# Substitutions in an antibody Fv against ketohydroxyglutarate aldolase

The target is ketohydroxyglutarate aldolase from Kocuria, possibly a single domain of it.

Target sequence: MTVVVDDAHRTAMESVCTHLRAEGMHVDQVLAVLGLVTGELPAARLPAVRGVEGVAGVEEQREHRLPPPDAPVQ

Starting Fv, with the heavy chain (HC) and light chain (LC) each numbered sequentially: VH: QVQLQQSGPRLVRPSQTLSLTCAISGDSISSTSSAWSWIRQSPSRGLEWLGRTLPLSSSRNKYAVSVESRITVNPDTSRNQFTLQLNSVTPEDTALYYCARQYFSNSDDIGFDYWGQGTLVTVSS VL: QSALTQPASVSGSPGQSITISCTGTSSNDISDDYVHWYQQHPDKAPKVLLYEDSKRPSGVSSRFSGSKSGNTASLTISGLQAEDQADYHCQSLDDTPHYVFGGGTKLTVL

Co-folded model of the target and the binder:
């Protein structure tokens, strides 16, 4: 599982990770430059993790699909 | 050295609000590695987590289902403390109340590593 | 009542090994969650004994070990000593998630 952190919280990655762990995520890596947090998450915890402040999305790890380092401009 | 010092009344009448305070020294209520909880203990229910507050967000508190309609946990950054308010208490709320820190290192969930001294609260007429 | 099931009491003699179990309920499976263990002596607050199933904080004796298999976590105390007489609590997360504790186990050292 890969958690995408929004641009507003990329300078607060440690706090986002504390919240992810508090919701039951087993964090493997914090990729701060990319705004990504990787790890393991039981499926029952997906709604709680998606609700964490600063989480833009949660993706199952796939071979080459990563969000861009910056949020898309509208 | 982290210390949690509790204060508040030990006797509360039914239907009133129970209010307890936990003052923190040796750490900050705003620490990005910590969460701050209230936990109570009684002979009939054992240890029971009631609720927590986390730094970063003013509104991401969590509360146990058993008390969620009656509980508020509030951080106070200016005093480096957090409070418990439990409304509409009954004798079933009689318990030993603890505040506790949950600590998260970079790779580990350490758990509730520092506890207050405990406050025995009796709810009785 | 408790989300996690522990035996109410266990006993052992000095030098023996004992095991305390902590089992999730049908509504609270702990196989995918970390289990923490707390030791509580009379009139004192609990202290962390083991975290993340089996890890020991600094200062906790290697006589204390933990494991988890499926929906059951186990705390093993080897070389039992008089000061081990205490209450032992397991703790995990439910599906909400909220923190949940076992009912506690009173260890008596005979």
């Amino acid at each position: 599982m890969t958690v995408v952190v929004d641009d507003a919280h990329r300078t607060a990655m440690e706090s986002v990770c504390t919240h992810l762990r508090a919701e039951g995520m087993h964090v493997d890596q914090v990729l701060a430059v990319l705004g990504l947090v990787t790890g393991e998450l039981p499926a029952a915890r997906l709604p709680a993790v998606r609700g964490v402040e600063g989480v833009a999305g949660v993706e199952e790890q796939r071979e080459h699909r990563l969000p861009p380092p910056d949020a898309p401009v509208q | 050295q982290v210390q949690l010092q509790q204060s508040g009344p030990r006797l509360v009448r039914p239907s009133q609000t129970l209010s307890l305070t936990c003052a923190i020294s040796g750490d900050s209520i705003s620490s990005t590695s910590s969460a701050w909880s209230w936990i109570r203990q009684s002979p009939s229910r054992g240890l029971e987590w009631l609720g927590r507050t986390l730094p970063l967000s003013s509104s991401r508190n969590k509360y146990a289902v058993s008390v969620e309609s009656r509980i508020t946990v509030n951080p106070d950054t200016s005093r480096n403390q957090f409070t418990l308010q439990l409304n509409s208490v009954t004798p079933e709320d009689t318990a030993l109340y603890y505040c506790a820190r949950q600590y998260f290192s970079n790779s580990d969930d350490i758990g509730f590593d520092y506890w207050g001294q405990g406050t025995l609260v009796t709810v009785s007429s | 009542q408790s989300a996690l099931t522990q035996p109410a009491s266990v006993s052992g003699s000095p030098g023996q090994s004992i095991t305390i179990s902590c089992t999730g309920t049908s509504s609270n499976d702990i196989s995918d969650d970390y289990v923490h263990w707390y030791q509580q002596h009379p009139d004192k607050a609990p202290k962390v004994l083991l975290y993340e199933d089996s890890k020991r904080p600094s200062g906790v004796s290697s006589r204390f070990s933990g494991s988890k298999s499926g929906n059951t976590a186990s705390l093993t105390i080897s070389g039992l000593q008089a000061e081990d007489q205490a209450d032992y609590h397991c703790q995990s997360l439910d599906d909400t998630p909220h923190y949940v504790f076992g009912g506690g186990t009173k260890l008596t050292v005979l």

All structures and binding effects described here are predicted, and none has been measured.

## Step 1: HC R52W and HC L54W

What is modeled here is HC R52W with HC L54W, and the pair appears to impair binding. These substitutions put two bulky indoles close together in CDR-H2 and remove a positive charge. Neither the variant nor its parent, the starting design, docks convincingly, so the contacts offer no explanation and neither tryptophan can be singled out. The parent stays.

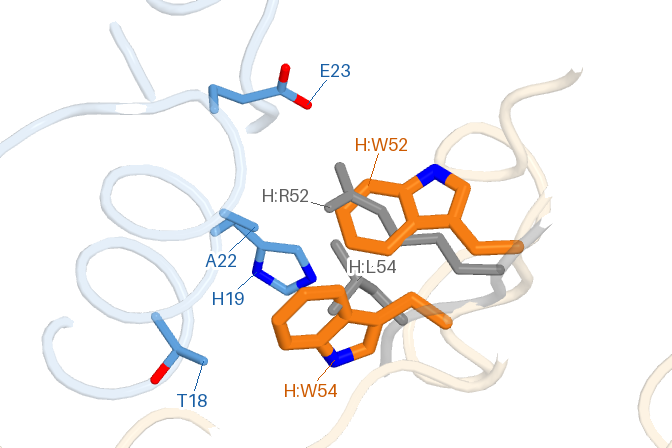
HC R52W and HC L54W, with old side chains in gray, new ones in orange, and target Thr18, His19, Ala22 and Glu23 in blue. Dashes in these pictures mark polar contacts in a single prediction; the discussion ignores those that don't recur across predictions.

## Step 2: LC D94W

The LC D94W variant is predicted to have lower affinity than the parent. A small acid in CDR-L3 becomes a large aromatic, changing both charge and volume. With no reliable pose before or after, we cannot say which matters, and the substitution is dropped.

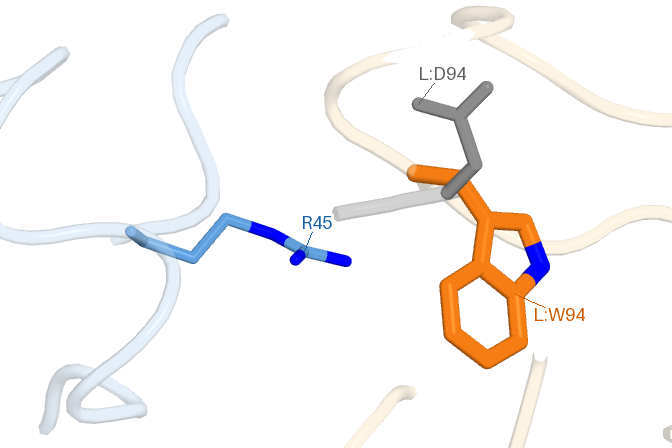
LC D94W, shown with target Arg45.

## Step 3: LC D94E

Set against the parent, LC D94E underperforms in predicted binding. Glutamate keeps the charge and adds only a methylene, and again the binding mode is unresolved. Since tryptophan also fares worse, the loop may prefer a short side chain here, though no contact confirms this. LC Asp94 stays.

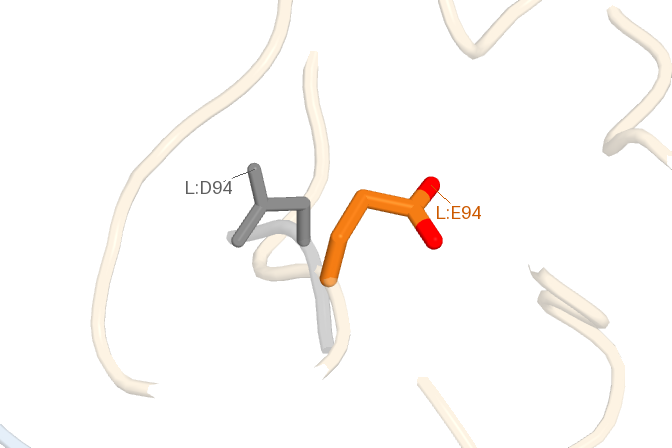
LC D94E, with no target residue near enough to draw.

## Step 4: LC P97S

Here the model carries LC P97S, which appears to leave binding about the same. Unlike the parent, the variant does settle into a credible pose, where this CDR-L3 serine lies against target Glu23 and hydrogen-bonds to its backbone. A small, neutral side chain seems acceptable, but it brings no clear advantage and the parent keeps its proline.

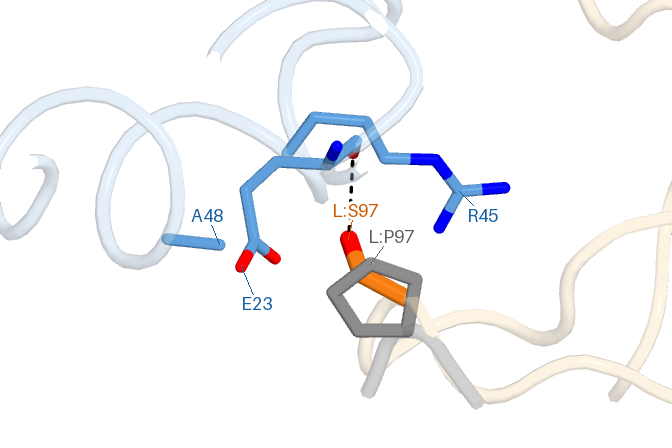
LC P97S, shown with target Glu23, Arg45 and Ala48.

## Step 5: HC F104A

For the modeled complex, HC F104A is an affinity-reducing change. It cuts a CDR-H3 aromatic side chain back to a methyl group. Lost hydrophobic surface is a plausible cause, but neither design is placed well enough to show it. HC Phe104 is retained.

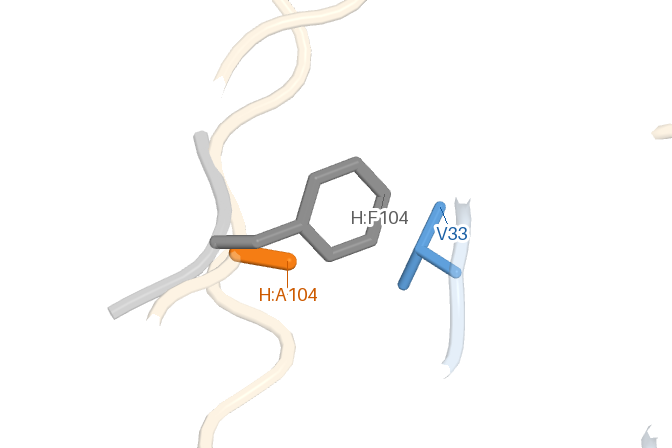
HC F104A with target Val33, the parent laid onto the variant's pose.

## Step 6: HC R60Q

Compared with the parent, HC R60Q comes out ahead in predicted binding. Where the parent has no dependable pose, the variant docks with this CDR-H2 glutamine against His19, on a target helix, and against target loop residues Val52 and Glu53.

One might expect arginine to suit a site beside a glutamate. The result suggests instead that a shorter, neutral side chain fits more easily between helix and loop, although we cannot see what the arginine was doing. This variant becomes the parent.

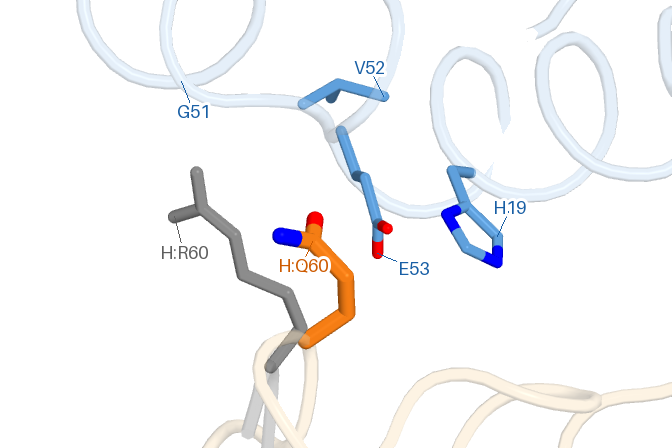
HC R60Q, shown with target His19, Gly51, Val52 and Glu53.

## Step 7: LC P97D

This step models LC P97D, and it appears to impair binding severely. In the parent, LC Pro97 rests against target Glu23 and Arg45; with aspartate, the complex no longer has a trustworthy pose. Serine was tolerated in the starting design, so losing the proline ring is probably not the whole story. More likely, a carboxylate is costly to bury beside target Glu23, even with an arginine nearby. The parent is unchanged.

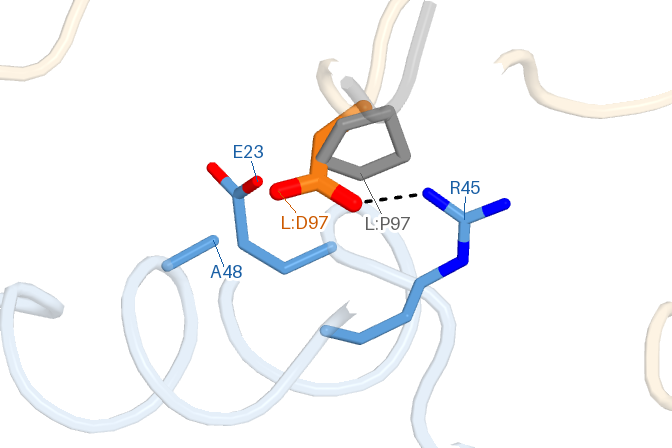
LC P97D, shown with target Glu23, Arg45 and Ala48.

## Step 8: HC L54F

The HC L54F variant is computed to have higher affinity than the parent. Leucine at this CDR-H2 position meets only target His19, whereas phenylalanine spans Thr18, His19 and Ala22, about a turn of the helix. The flat ring probably covers that surface better than a branched side chain.

The surroundings shift too. HC Ser59 gains a hydrogen bond to target Glu53, and the LC Asp32 backbone gains one to target His26. Meanwhile HC Thr32 loses its hydrogen bond and packing with target Glu14, and HC Arg52 leaves target Ala22. The substitution is carried forward alongside HC R60Q.

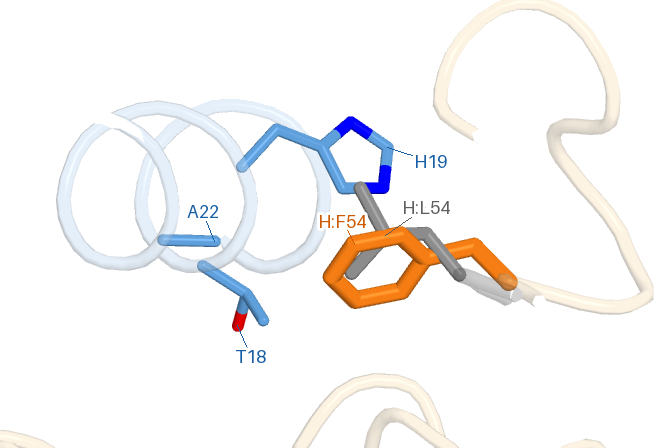
HC L54F, shown with target Thr18, His19 and Ala22.

## Step 9: HC T32R

Next to the parent, HC T32R is roughly a match in predicted binding. The backbone of this CDR-H1 residue hydrogen-bonds to target Thr18 with either side chain. Arginine adds packing against target Glu14 but forms no salt bridge, and that may only just repay the cost of ordering a long side chain. Threonine stays.

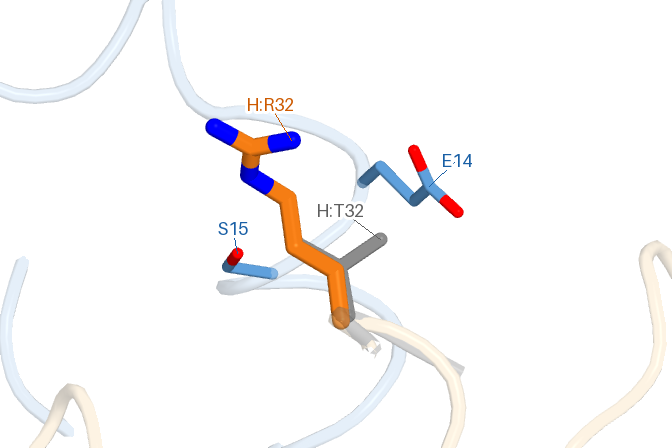
HC T32R, shown with target Glu14 and Ser15.

## Step 10: LC D95Y

Modeling LC D95Y suggests that binding is essentially unaffected. In CDR-L3, the aspartate's salt bridge to target Arg45 gives way to a tyrosine that merely grazes target Ala44 and Arg45, while LC Pro97 picks up packing on target Glu23. Either these effects offset each other or this salt bridge contributes little. The substitution is not adopted.

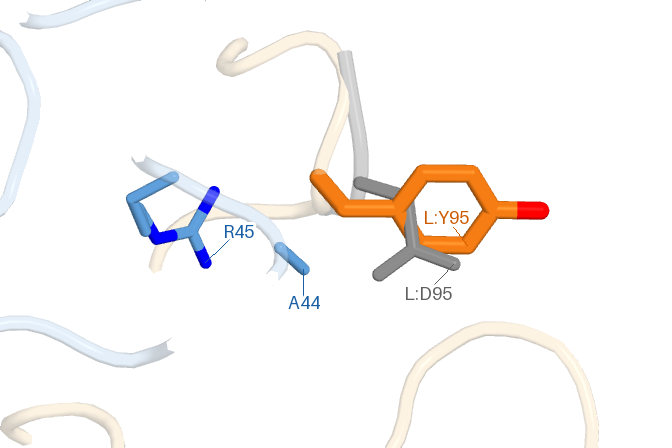
LC D95Y, shown with target Ala44 and Arg45.

## Step 11: HC S57G

In complex with the target, HC S57G is predicted to reduce affinity. The serine only brushes target His19 and Glu53, and glycine makes no persistent contact. Nearby, HC Ser59 loses its hydrogen bond to target Glu53, although HC Gln60 gains one to that residue's backbone and HC Thr32 gains one to target Glu14.

These exchanges do not readily explain the loss. Glycine may loosen CDR-H2 and make its bound shape more costly to hold. The parent keeps serine.

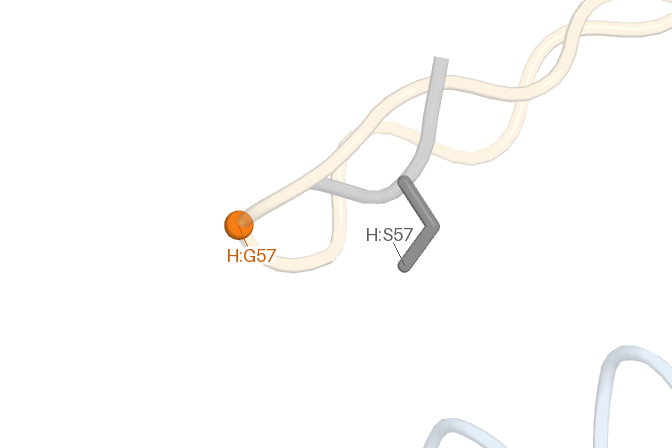
HC S57G, the parent laid onto the variant's pose, with no target residue near enough to draw.

## Step 12: LC P97K

Against the parent, LC P97K falls far behind in predicted binding. Proline sits against target Arg45 and Ala48 in this parent, and the lysine variant cannot be docked with confidence. A long cation beside that arginine is probably both crowded and repelled. With aspartate also strongly disfavored and serine about neutral, the site seems to need a compact, uncharged residue. Proline stays.

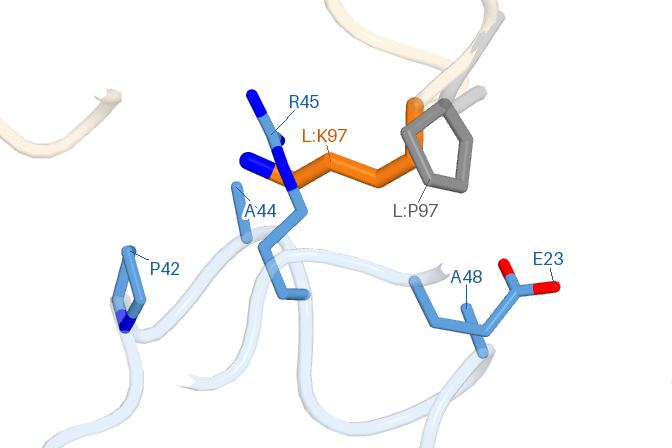
LC P97K, the variant laid onto the parent's pose, with target Glu23, Pro42, Ala44, Arg45 and Ala48.

## Step 13: LC T96S and LC Y99E

What is modeled now is LC T96S with LC Y99E, and together they appear to enhance binding. Neither threonine nor serine at LC position 96 holds a steady contact with the target. LC Tyr99 hydrogen-bonds to the backbone of target Ala22, whereas glutamate hardly reaches that residue. Elsewhere in CDR-L3, LC Pro97 gains packing on target Glu23 and LC Leu93 loses it on target Arg45.

The contacts do not account for the gain, which may come from a subtle reseating of the loop. Neither substitution is tested alone, so the credit belongs to the pair, and both enter the parent.

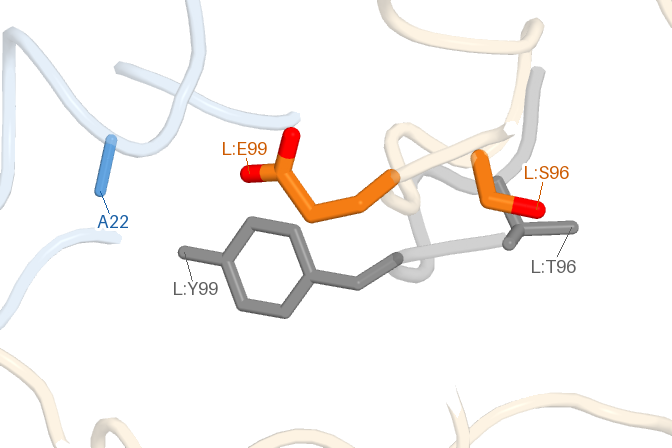
LC T96S and LC Y99E, shown with target Ala22.

## Step 14: HC S59R and LC D33W

The variant combining HC S59R and LC D33W is expected to have much lower affinity. HC Ser59 hydrogen-bonds to target Glu53, and arginine, despite its complementary charge, finds no lasting partner. In CDR-L1, LC Asp33 forms a salt bridge with target Arg45, which tryptophan trades for packing on target Gly24, Pro42 and Arg45. The neighboring LC Asp32 also loses its backbone hydrogen bond to target His26.

The added surface apparently cannot replace these polar interactions, though the damage cannot be divided between the two substitutions. Both are discarded.

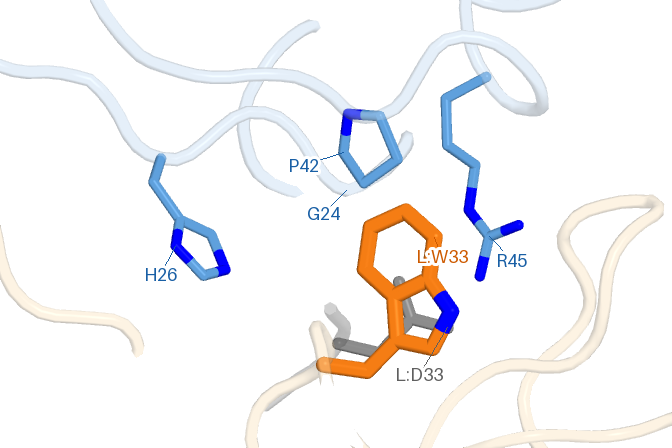
LC D33W, shown with target Gly24, His26, Pro42 and Arg45.

## Step 15: HC N106T and LC D29Y

Taken together, HC N106T and LC D29Y stand about level with the parent in predicted binding. HC position 106, in CDR-H3, hydrogen-bonds to target Arg21 through its backbone, which threonine can do as well as asparagine. LC position 29, in CDR-L1, has no regular contact with either side chain. Little changes at the interface, and the parent stays.

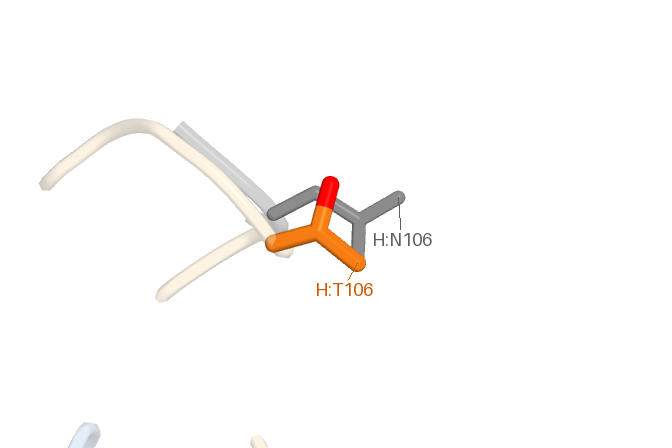
HC N106T, with no target residue near enough to draw.

## The final design and what the target wants

The best design is the one from step 13, carrying HC L54F, HC R60Q, LC T96S and LC Y99E. Its predicted binding is far better than that of the start, and its interface is modeled with moderate confidence.

Final Fv: VH: QVQLQQSGPRLVRPSQTLSLTCAISGDSISSTSSAWSWIRQSPSRGLEWLGRTFPLSSSQNKYAVSVESRITVNPDTSRNQFTLQLNSVTPEDTALYYCARQYFSNSDDIGFDYWGQGTLVTVSS VL: QSALTQPASVSGSPGQSITISCTGTSSNDISDDYVHWYQQHPDKAPKVLLYEDSKRPSGVSSRFSGSKSGNTASLTISGLQAEDQADYHCQSLDDSPHEVFGGGTKLTVL

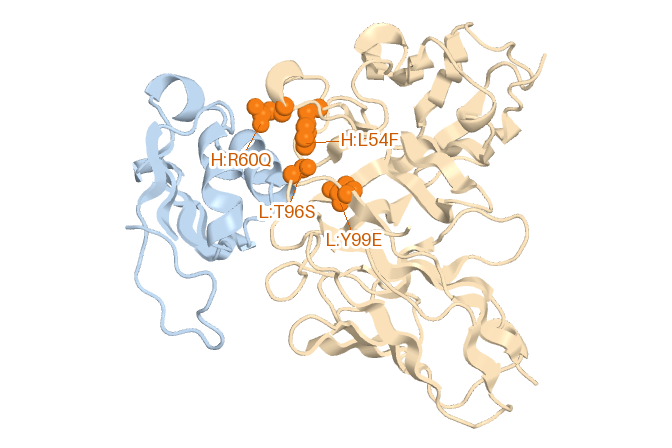
The whole final complex, with the target in pale blue, the binder in pale orange, and side chains that differ from the start as orange spheres.

Along the target helix, the predictions favor aromatic cover with polar contacts around it. HC Phe54 lies over target Thr18, His19 and Ala22, and HC Phe104 over target Thr18, Arg21 and Ala22. The framework residue HC Lys62 forms a salt bridge with target Glu23, and HC Thr32 hydrogen-bonds to target Glu14. The backbones of HC Thr32 and HC Asn106 bond to target Thr18 and Arg21, respectively, which may be why each accepts the replacement tried.

Beside target His19, Val52 and Glu53, the models favor neutral polar residues in CDR-H2: HC Gln60 for packing, HC Ser59 for its hydrogen bond, and serine over glycine at HC position 57.

Around target Arg45, they favor short acids and a compact neutral residue. LC Asp33 supplies a salt bridge, LC Asp94 a backbone hydrogen bond, and LC Pro97 fits among target Glu23, Arg45 and Ala48. Nearby, LC Asp32 and LC Tyr34 hold target His26. LC Ser96 and LC Glu99 are favored as a pair, for reasons the contacts leave open.

The predictions argue most strongly against a charge of either sign at LC position 97 and against combining HC S59R with LC D33W. They also disfavor trimming HC Phe104 to alanine, enlarging LC Asp94, and placing tryptophans at HC positions 52 and 54 together.